The target is a bacterial DUF4325 domain-containing protein.

Target sequence: MSTLEVKITDIVGSPSCINPEDGEKVFQVIAEALRAEKSVTIFLGGIEDLTSRFLNSAIGQLYGEFSEEKLKAKLRVTKANQDDLALLKRVVERAKEYFKNPVPFEQASREVLGDFDA

Starting nanobody, numbered sequentially along the chain: DVQLVESGGGVVQPGGSLRLSCVASGYRIRFQVYGWYRQAPGKEREKVAHITASGETSYADSAKGRFTISRDESKNTVYLQMNSLRPEDTAAYYCRADNFSEGKDYWGQGTLVTVSS

Predicted starting complex, target first:
Amino acid sequence: MSTLEVKITDIVGSPSCINPEDGEKVFQVIAEALRAEKSVTIFLGGIEDLTSRFLNSAIGQLYGEFSEEKLKAKLRVTKANQDDLALLKRVVERAKEYFKNPVPFEQASREVLGDFDA
Amino acid sequence: DVQLVESGGGVVQPGGSLRLSCVASGYRIRFQVYGWYRQAPGKEREKVAHITASGETSYADSAKGRFTISRDESKNTVYLQMNSLRPEDTAAYYCRADNFSEGKDYWGQGTLVTVSS
């Protein structure tokens, strides 16, 4: 058995987790571990700024590459405060919906309103 | 920087087959969904098929049973195998790929498919 703990601030190098580029770094670490059949625990402690854009990139993308069943079984979250956990849950639900019926983002944006920076 | 280039279009008789290809070039970027769309002269662009990174596919009713979308991750290429072609399949066919991280779509220039007797 092997489990990878992913401390998001260590990968980003900052407590500011706001942009998609930093999210992509986190995504790649998680995705490589899941492809290697490892379990992953995401540690959300130490974050001062967290955005849906970052989480879409870091976590939401996973729902386009892995089944919901696999992610439910192999991906856990720990040390999230209540607000960050709520944001993550919204991001995950929007990602699940997008990947079930992936329309162009212009149309998806109108249907889902998946971005908090507006 | 990022370009999607379609190929494989042409003129074919009804009942014929064509295989379209779409190759990403110019910049490596992660795509989660590839799609094929088509636009006939004077009509709106419509979805034909998509395939996700997990391998899940979906087809428009007009394509089911005749068209197959597939991908080759090692070549950054997506394909549309079109069988049993009909005159109403005549259109410019466009490849779409998403960048989910940035919330951005990329489109190719299109490849023409003409089905005429």

All structures and binding outcomes described here come from prediction rather than measurement.

## Mutant D105E

The predicted result of D105E is a loss of binding relative to the template, the best design so far and at this point the starting nanobody. Binder Asp105, in CDR3, rests against target Pro104 and Phe105 and hydrogen-bonds to the backbone of the latter. Glutamate keeps these contacts, but its extra methylene brings the negative charge near target Glu106. Repulsion plausibly explains the loss, and binder Phe100 also parts from target Phe105.

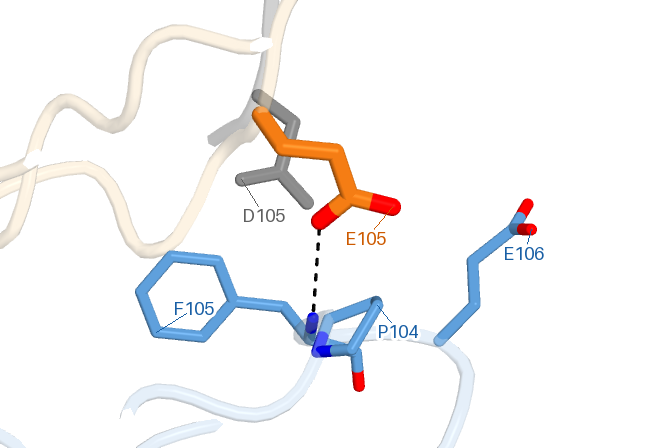
D105E beside target Pro104, Phe105 and Glu106, with the old side chain in gray, the new one in orange and target residues in blue. Dashes in these pictures mark polar contacts in a single prediction; some don't hold up in repeat predictions, and the text doesn't count them.

## Mutant R30L

The R30L mutant is predicted to bind about as well as the template, which is retained. Binder Arg30, in CDR1, forms salt bridges with target Glu24 and Glu65 and lies against Phe27, but also sits near the like charge of Arg35. Leucine only grazes target Arg35 and Gln61. Relief of repulsion may offset the lost contacts, or the salt bridges may contribute little to begin with.

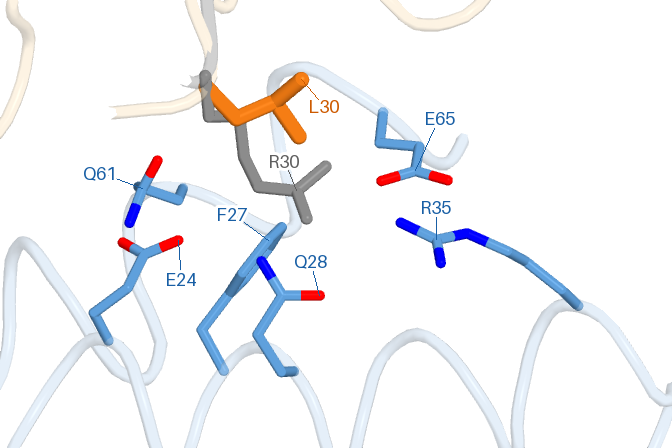
R30L with target Glu24, Phe27, Arg35, Gln61 and Glu65.

## Mutant F100L

Under F100L, predicted binding is worse. Binder Phe100, in CDR3, nestles among the target's helical residues Asn56, Gly60, Gln61, Ala95, Tyr98, Phe99 and Phe105. Leucine is still hydrophobic but no longer reaches Asn56, Ala95 or Tyr98, which suggests that this partly aromatic site needs a broad ring to fill it.

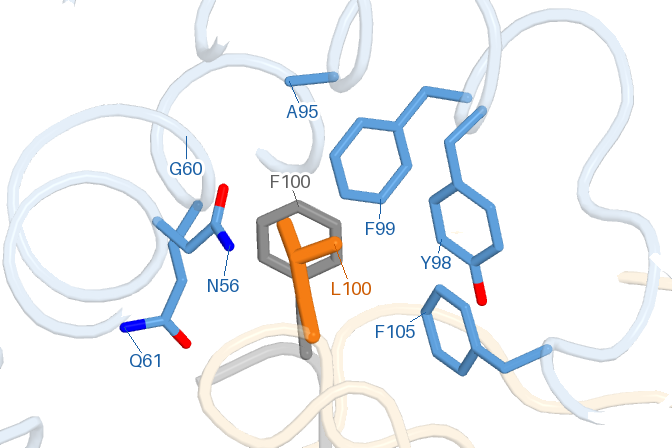
F100L among target Asn56, Gly60, Gln61, Ala95, Tyr98, Phe99 and Phe105.

## Mutant A53K/F100Q

According to the model, A53K/F100Q probably impairs recognition of the target severely. No reliable complex is obtained, so only the template's contacts can guide interpretation. Binder Ala53, in CDR2, makes a main-chain hydrogen bond with target Gly64 and touches Glu65. Lysine might crowd this close approach, while glutamine replaces the ring at binder position 100 with a flexible polar chain. The two effects cannot be separated.

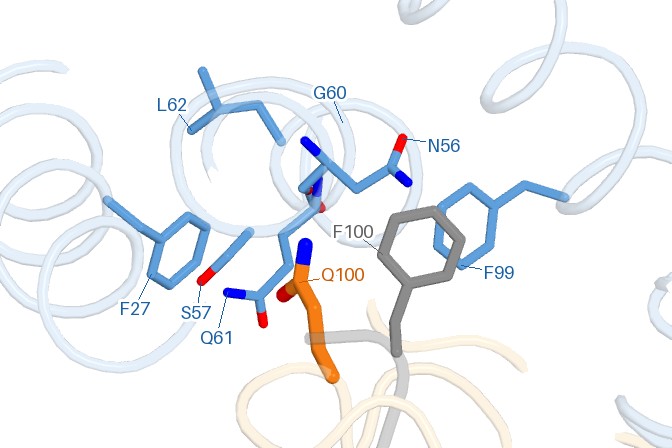
F100Q laid onto the template's pose, with target Phe27, Asn56, Gly60, Gln61 and Phe99.

## Mutant V33W

The prediction for V33W is a large loss of binding. Binder Val33, in CDR1, fits against target Phe99 and Pro102, and the model cannot dock the mutant with confidence. Tryptophan preserves nonpolar character at a much greater volume, so the likely difficulty is lack of room.

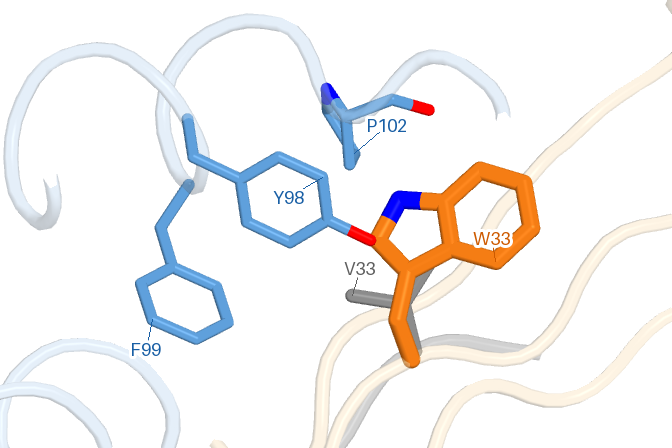
V33W laid onto the template's pose beside target Tyr98, Phe99 and Pro102.

## Mutant R96L

The R96L mutant is expected to bind less well than the template. Binder Arg96, in CDR3, hydrogen-bonds to target Tyr98 and the backbone of Pro102 while lying along Pro104. Leucine can form neither bond and merely brushes Pro104. Binder His50 picks up a bond to the target Pro102 backbone, but Ser101 loses its bond to target Ser57. The rearrangement apparently fails to make up for the missing guanidinium group.

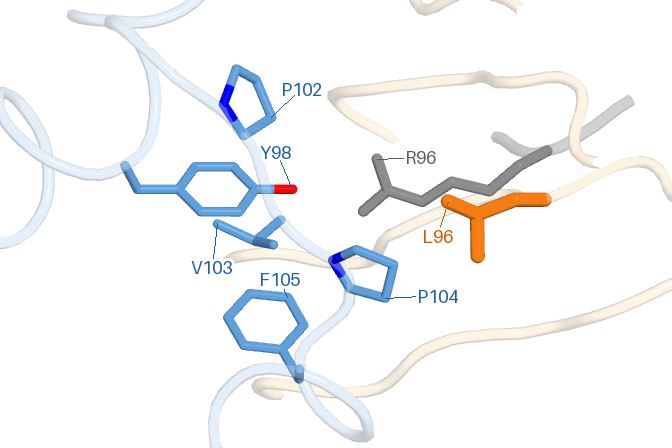
R96L with target Tyr98, Pro102, Val103, Pro104 and Phe105.

## Mutant D98W

Under D98W, computed binding is far worse. Binder Asp98, in CDR3, hydrogen-bonds to target Tyr98 and touches Phe105. The mutant has no dependable pose, but tryptophan removes the carboxylate and demands much more space, either of which could outweigh any benefit from the aromatic surroundings.

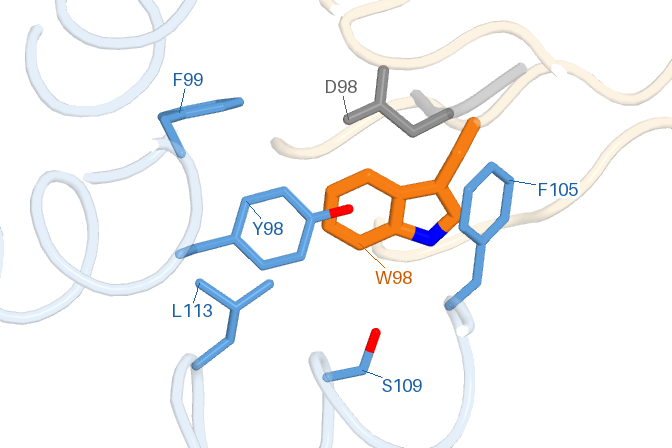
D98W with target Tyr98, Phe99, Phe105, Ser109 and Leu113.

## Mutant R96I/D105N

The model suggests that R96I/D105N greatly weakens recognition, and it finds no convincing binding mode. Both binder positions normally contact target Pro104. Isoleucine cannot supply the hydrogen bonds of Arg96, and asparagine removes the charge of Asp105 while keeping its size. The result agrees with R96L, although the share due to each mutation is unknown.

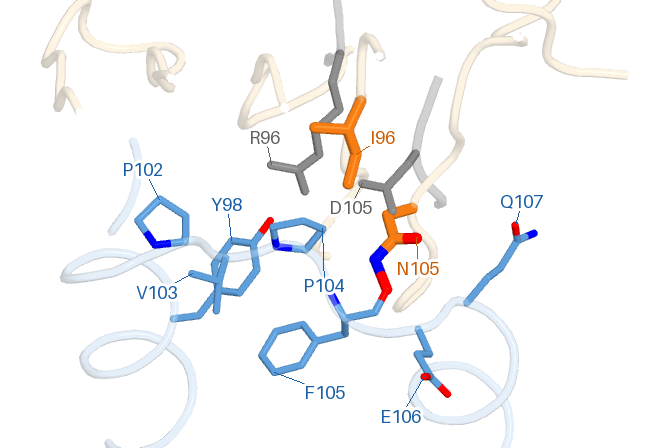
R96I/D105N with target Tyr98 and the stretch from Pro102 to Gln107.

## Mutant V33G/S54W

The predicted outcome for V33G/S54W is a large loss. Glycine removes the binder side chain that meets target Phe99 and Pro102. Tryptophan adds bulk in CDR2, where Ser54 forms a main-chain hydrogen bond with target Gly64 and touches Glu65. A cavity at one site or crowding at the other could be responsible, and no trustworthy complex is available to distinguish them.

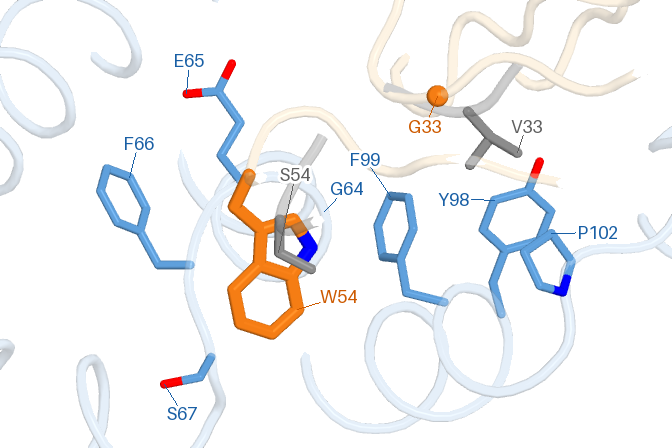
V33G/S54W with target Gly64, Glu65, Tyr98, Phe99 and Pro102.

## Mutant R96K

The R96K mutant is predicted to bind more weakly than the template. Lysine keeps the positive charge and the contact with target Pro104, yet loses the hydrogen bonds to target Tyr98 and the Pro102 backbone. Charge alone therefore seems insufficient. Arginine's longer reach and multiple donors probably allow it to bridge the target's helix and the adjoining loop.

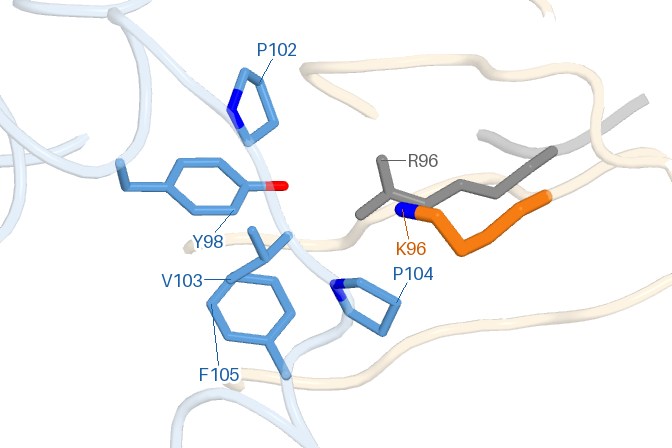
R96K with target Tyr98 and the stretch from Pro102 to Phe105.

## Mutant R96Y

Under R96Y, expected binding is much worse, and the nanobody cannot be placed reliably. A rigid phenol ring is unlikely to reproduce arginine's bonds to target Tyr98 and Pro102, and it may also crowd the target loop. As with the other replacements here, the shape and hydrogen bonding of arginine appear to matter.

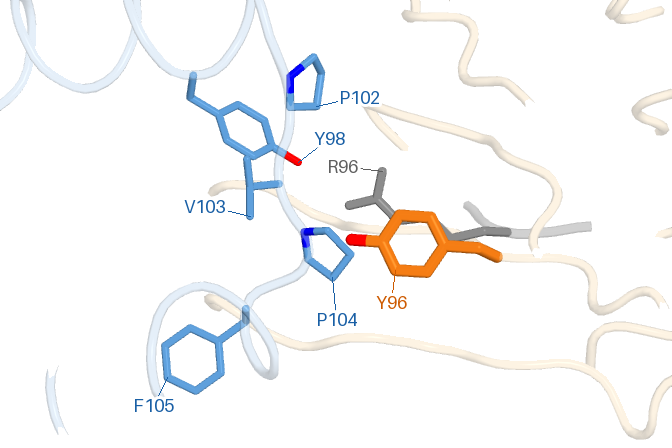
R96Y with target Tyr98, Pro102, Val103, Pro104 and Phe105.

## Mutant D98E/D105F

In the model, D98E/D105F probably impairs recognition. Binder Glu98 keeps the hydrogen bond to target Tyr98 and leans on that residue instead of target Phe105. The new phenylalanine gives up the contacts of Asp105 and only skims target Arg110.

The pose also shifts. Binder Lys47 now meets the target's Val103 backbone and Phe105, while binder Val33, Tyr37 and Ala53 separate from target Phe99, Pro104 and Glu65, respectively. Losing the Asp105 backbone bond may contribute, but neither mutation is tested alone.

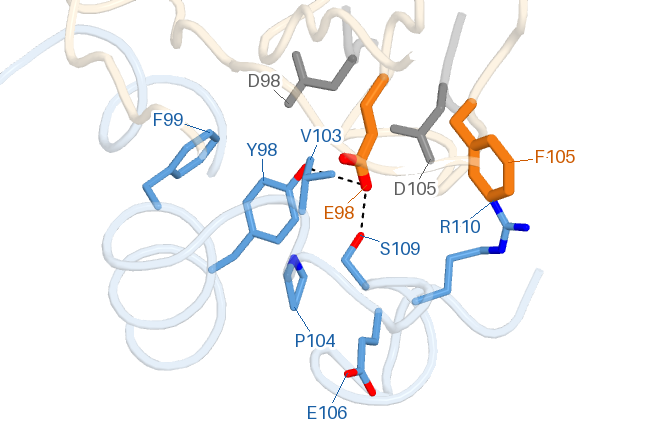
D98E/D105F with target Tyr98, Phe99, Val103, Pro104, Glu106 and Arg110.

## Mutant D98M/K104W

The prediction for D98M/K104W is a severe loss, with no credible docked structure. Methionine lacks the carboxylate through which binder Asp98 bonds to target Tyr98. Tryptophan enlarges a CDR3 position where Lys104 has only marginal contact with target Phe105. The missing carboxylate is a feature shared with D98W, though the second mutation prevents firm attribution.

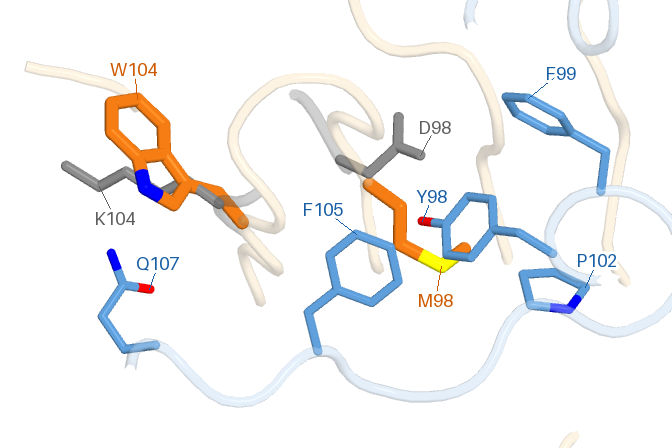
D98M/K104W with target Tyr98, Phe99, Pro102, Phe105 and Gln107.

## Mutant V33D/G103A

The V33D/G103A mutant is computed to bind far less well, and its placement is uncertain. Aspartate would put a charge against the nonpolar target residues Phe99 and Pro102. Binder Gly103 scarcely reaches target Phe105, but alanine could restrict the conformation of CDR3. Either change may be harmful, although the results at position 33 are all consistent with a preference for a compact hydrophobic side chain.

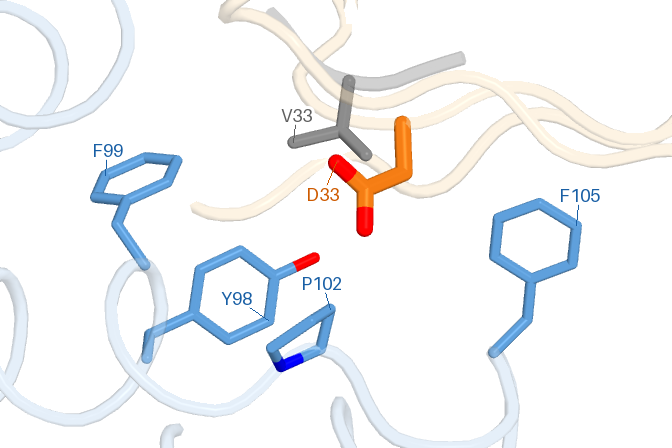
V33D with target Tyr98, Phe99, Pro102 and Phe105.

## Mutant S101I

Under S101I, predicted binding is far worse. Binder Ser101, in CDR3, sits against target Ser57 and hydrogen-bonds to both Ser57 and Gln61. Isoleucine yields no well-defined complex, presumably because it replaces a small hydroxyl-bearing side chain with a branched hydrocarbon in a close, polar setting.

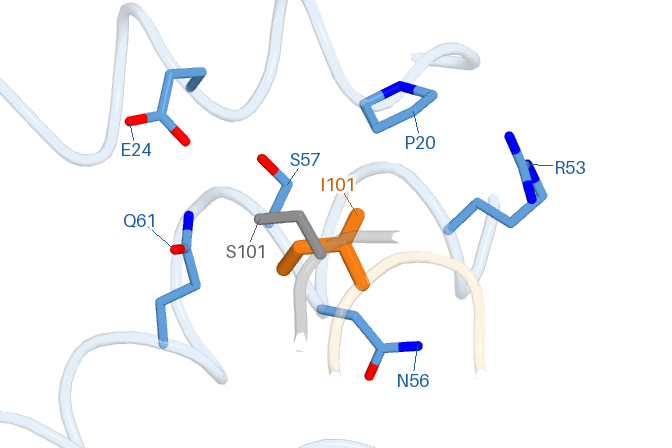
S101I with target Pro20, Glu24, Arg53, Asn56, Ser57 and Gln61.

## Mutant Q32N

According to the model, Q32N probably enhances recognition, and the mutant becomes the template. Binder Gln32, in CDR1, hydrogen-bonds to target Gln61 and rests on Phe99, and asparagine does the same. The contacts thus do not explain the gain. One possibility is that the shorter amide gives up less conformational freedom in forming them.

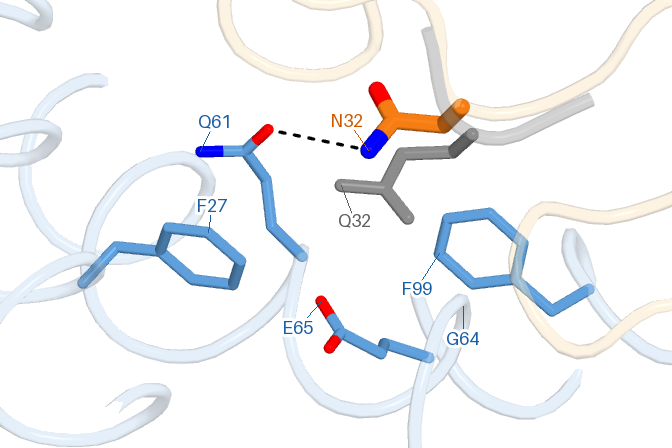
Q32N with target Phe27, Gln61, Gly64, Glu65 and Phe99.

## Mutant F100Y

The predicted result of F100Y is a gain over the Q32N template, and both mutations are carried forward. Tyrosine keeps every contact of phenylalanine, including those with target Asn56, Ala95 and Tyr98 that leucine could not make. Neighbouring binder Ser101 gains a hydrogen bond to target Glu24. No bond is seen for the new hydroxyl itself, so the benefit may arise from a closer fit or a small adjustment of CDR3.

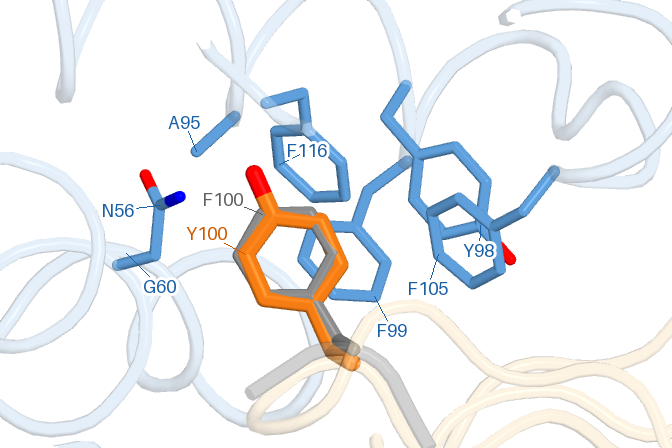
F100Y among target Asn56, Gly60, Ala95, Tyr98, Phe99, Phe105 and Phe116.

## Mutant T52I/K104F

The T52I/K104F mutant is predicted to bind better than the Q32N/F100Y template and replaces it. Binder Thr52, in CDR2, lightly touches target Gly64 and Phe99, and isoleucine extends this faint contact to Pro102. Binder Phe104, like the lysine before it, only brushes target Phe105.

Elsewhere, binder Val33 gains contact with target Tyr98, and Arg96 gains a bond to the target Pro102 backbone. Binder Ser101 loses its bonds to target Glu24 and Gln61, and Lys47 loses one to target Asn101. More nonpolar side chains may suit these margins of the interface, but the direct contacts explain little and neither mutation can be credited individually.

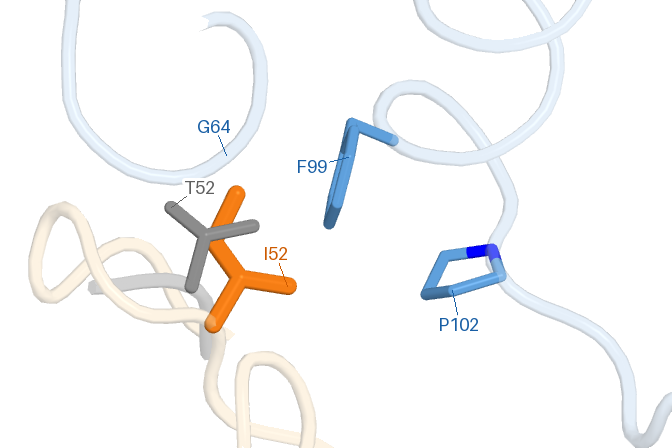
T52I with target Gly64, Phe99 and Pro102.

## The final design

The best design overall is Q32N/T52I/F100Y/K104F. It has a confidently modelled interface and is predicted to bind far better than the starting nanobody.

Final sequence: DVQLVESGGGVVQPGGSLRLSCVASGYRIRFNVYGWYRQAPGKEREKVAHIIASGETSYADSAKGRFTISRDESKNTVYLQMNSLRPEDTAAYYCRADNYSEGFDYWGQGTLVTVSS

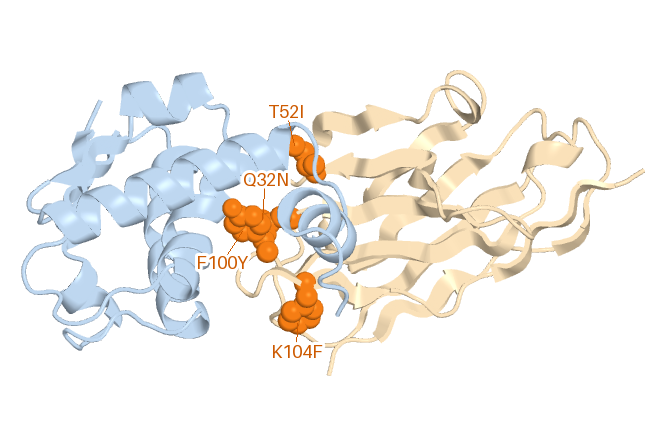
The final complex, with the target in pale blue, the binder in pale orange and the side chains that differ from the start as orange spheres.

The predictions favor a binder that fills the site lined by target Asn56, Gly60, Gln61, Ala95, Tyr98, Phe99 and Phe105 with an aromatic ring at position 100, preferably tyrosine. Around it, they favor precisely sized polar side chains: Arg96 and Asp98 bonding to target Tyr98, Arg96 and Asp105 bonding to the backbone from target Pro102 to Phe105, Ser101 facing target Ser57, and Asn32 facing target Gln61.

A compact hydrophobic residue such as valine is favored at binder position 33, against target Tyr98, Phe99 and Pro102. Ile52 and Phe104 are supported as a pair, and position 30 tolerates leucine despite the loss of salt bridges. Binder Tyr37 and Trp107, which contact target Pro104, are untested, and the small residues at 53 and 54 are varied only in double mutants.

The predictions argue against replacing Arg96, even with lysine, shrinking the ring at position 100, placing bulky hydrophobic side chains at 33, 98 or 101, and extending the acid at binder position 105 toward target Glu106.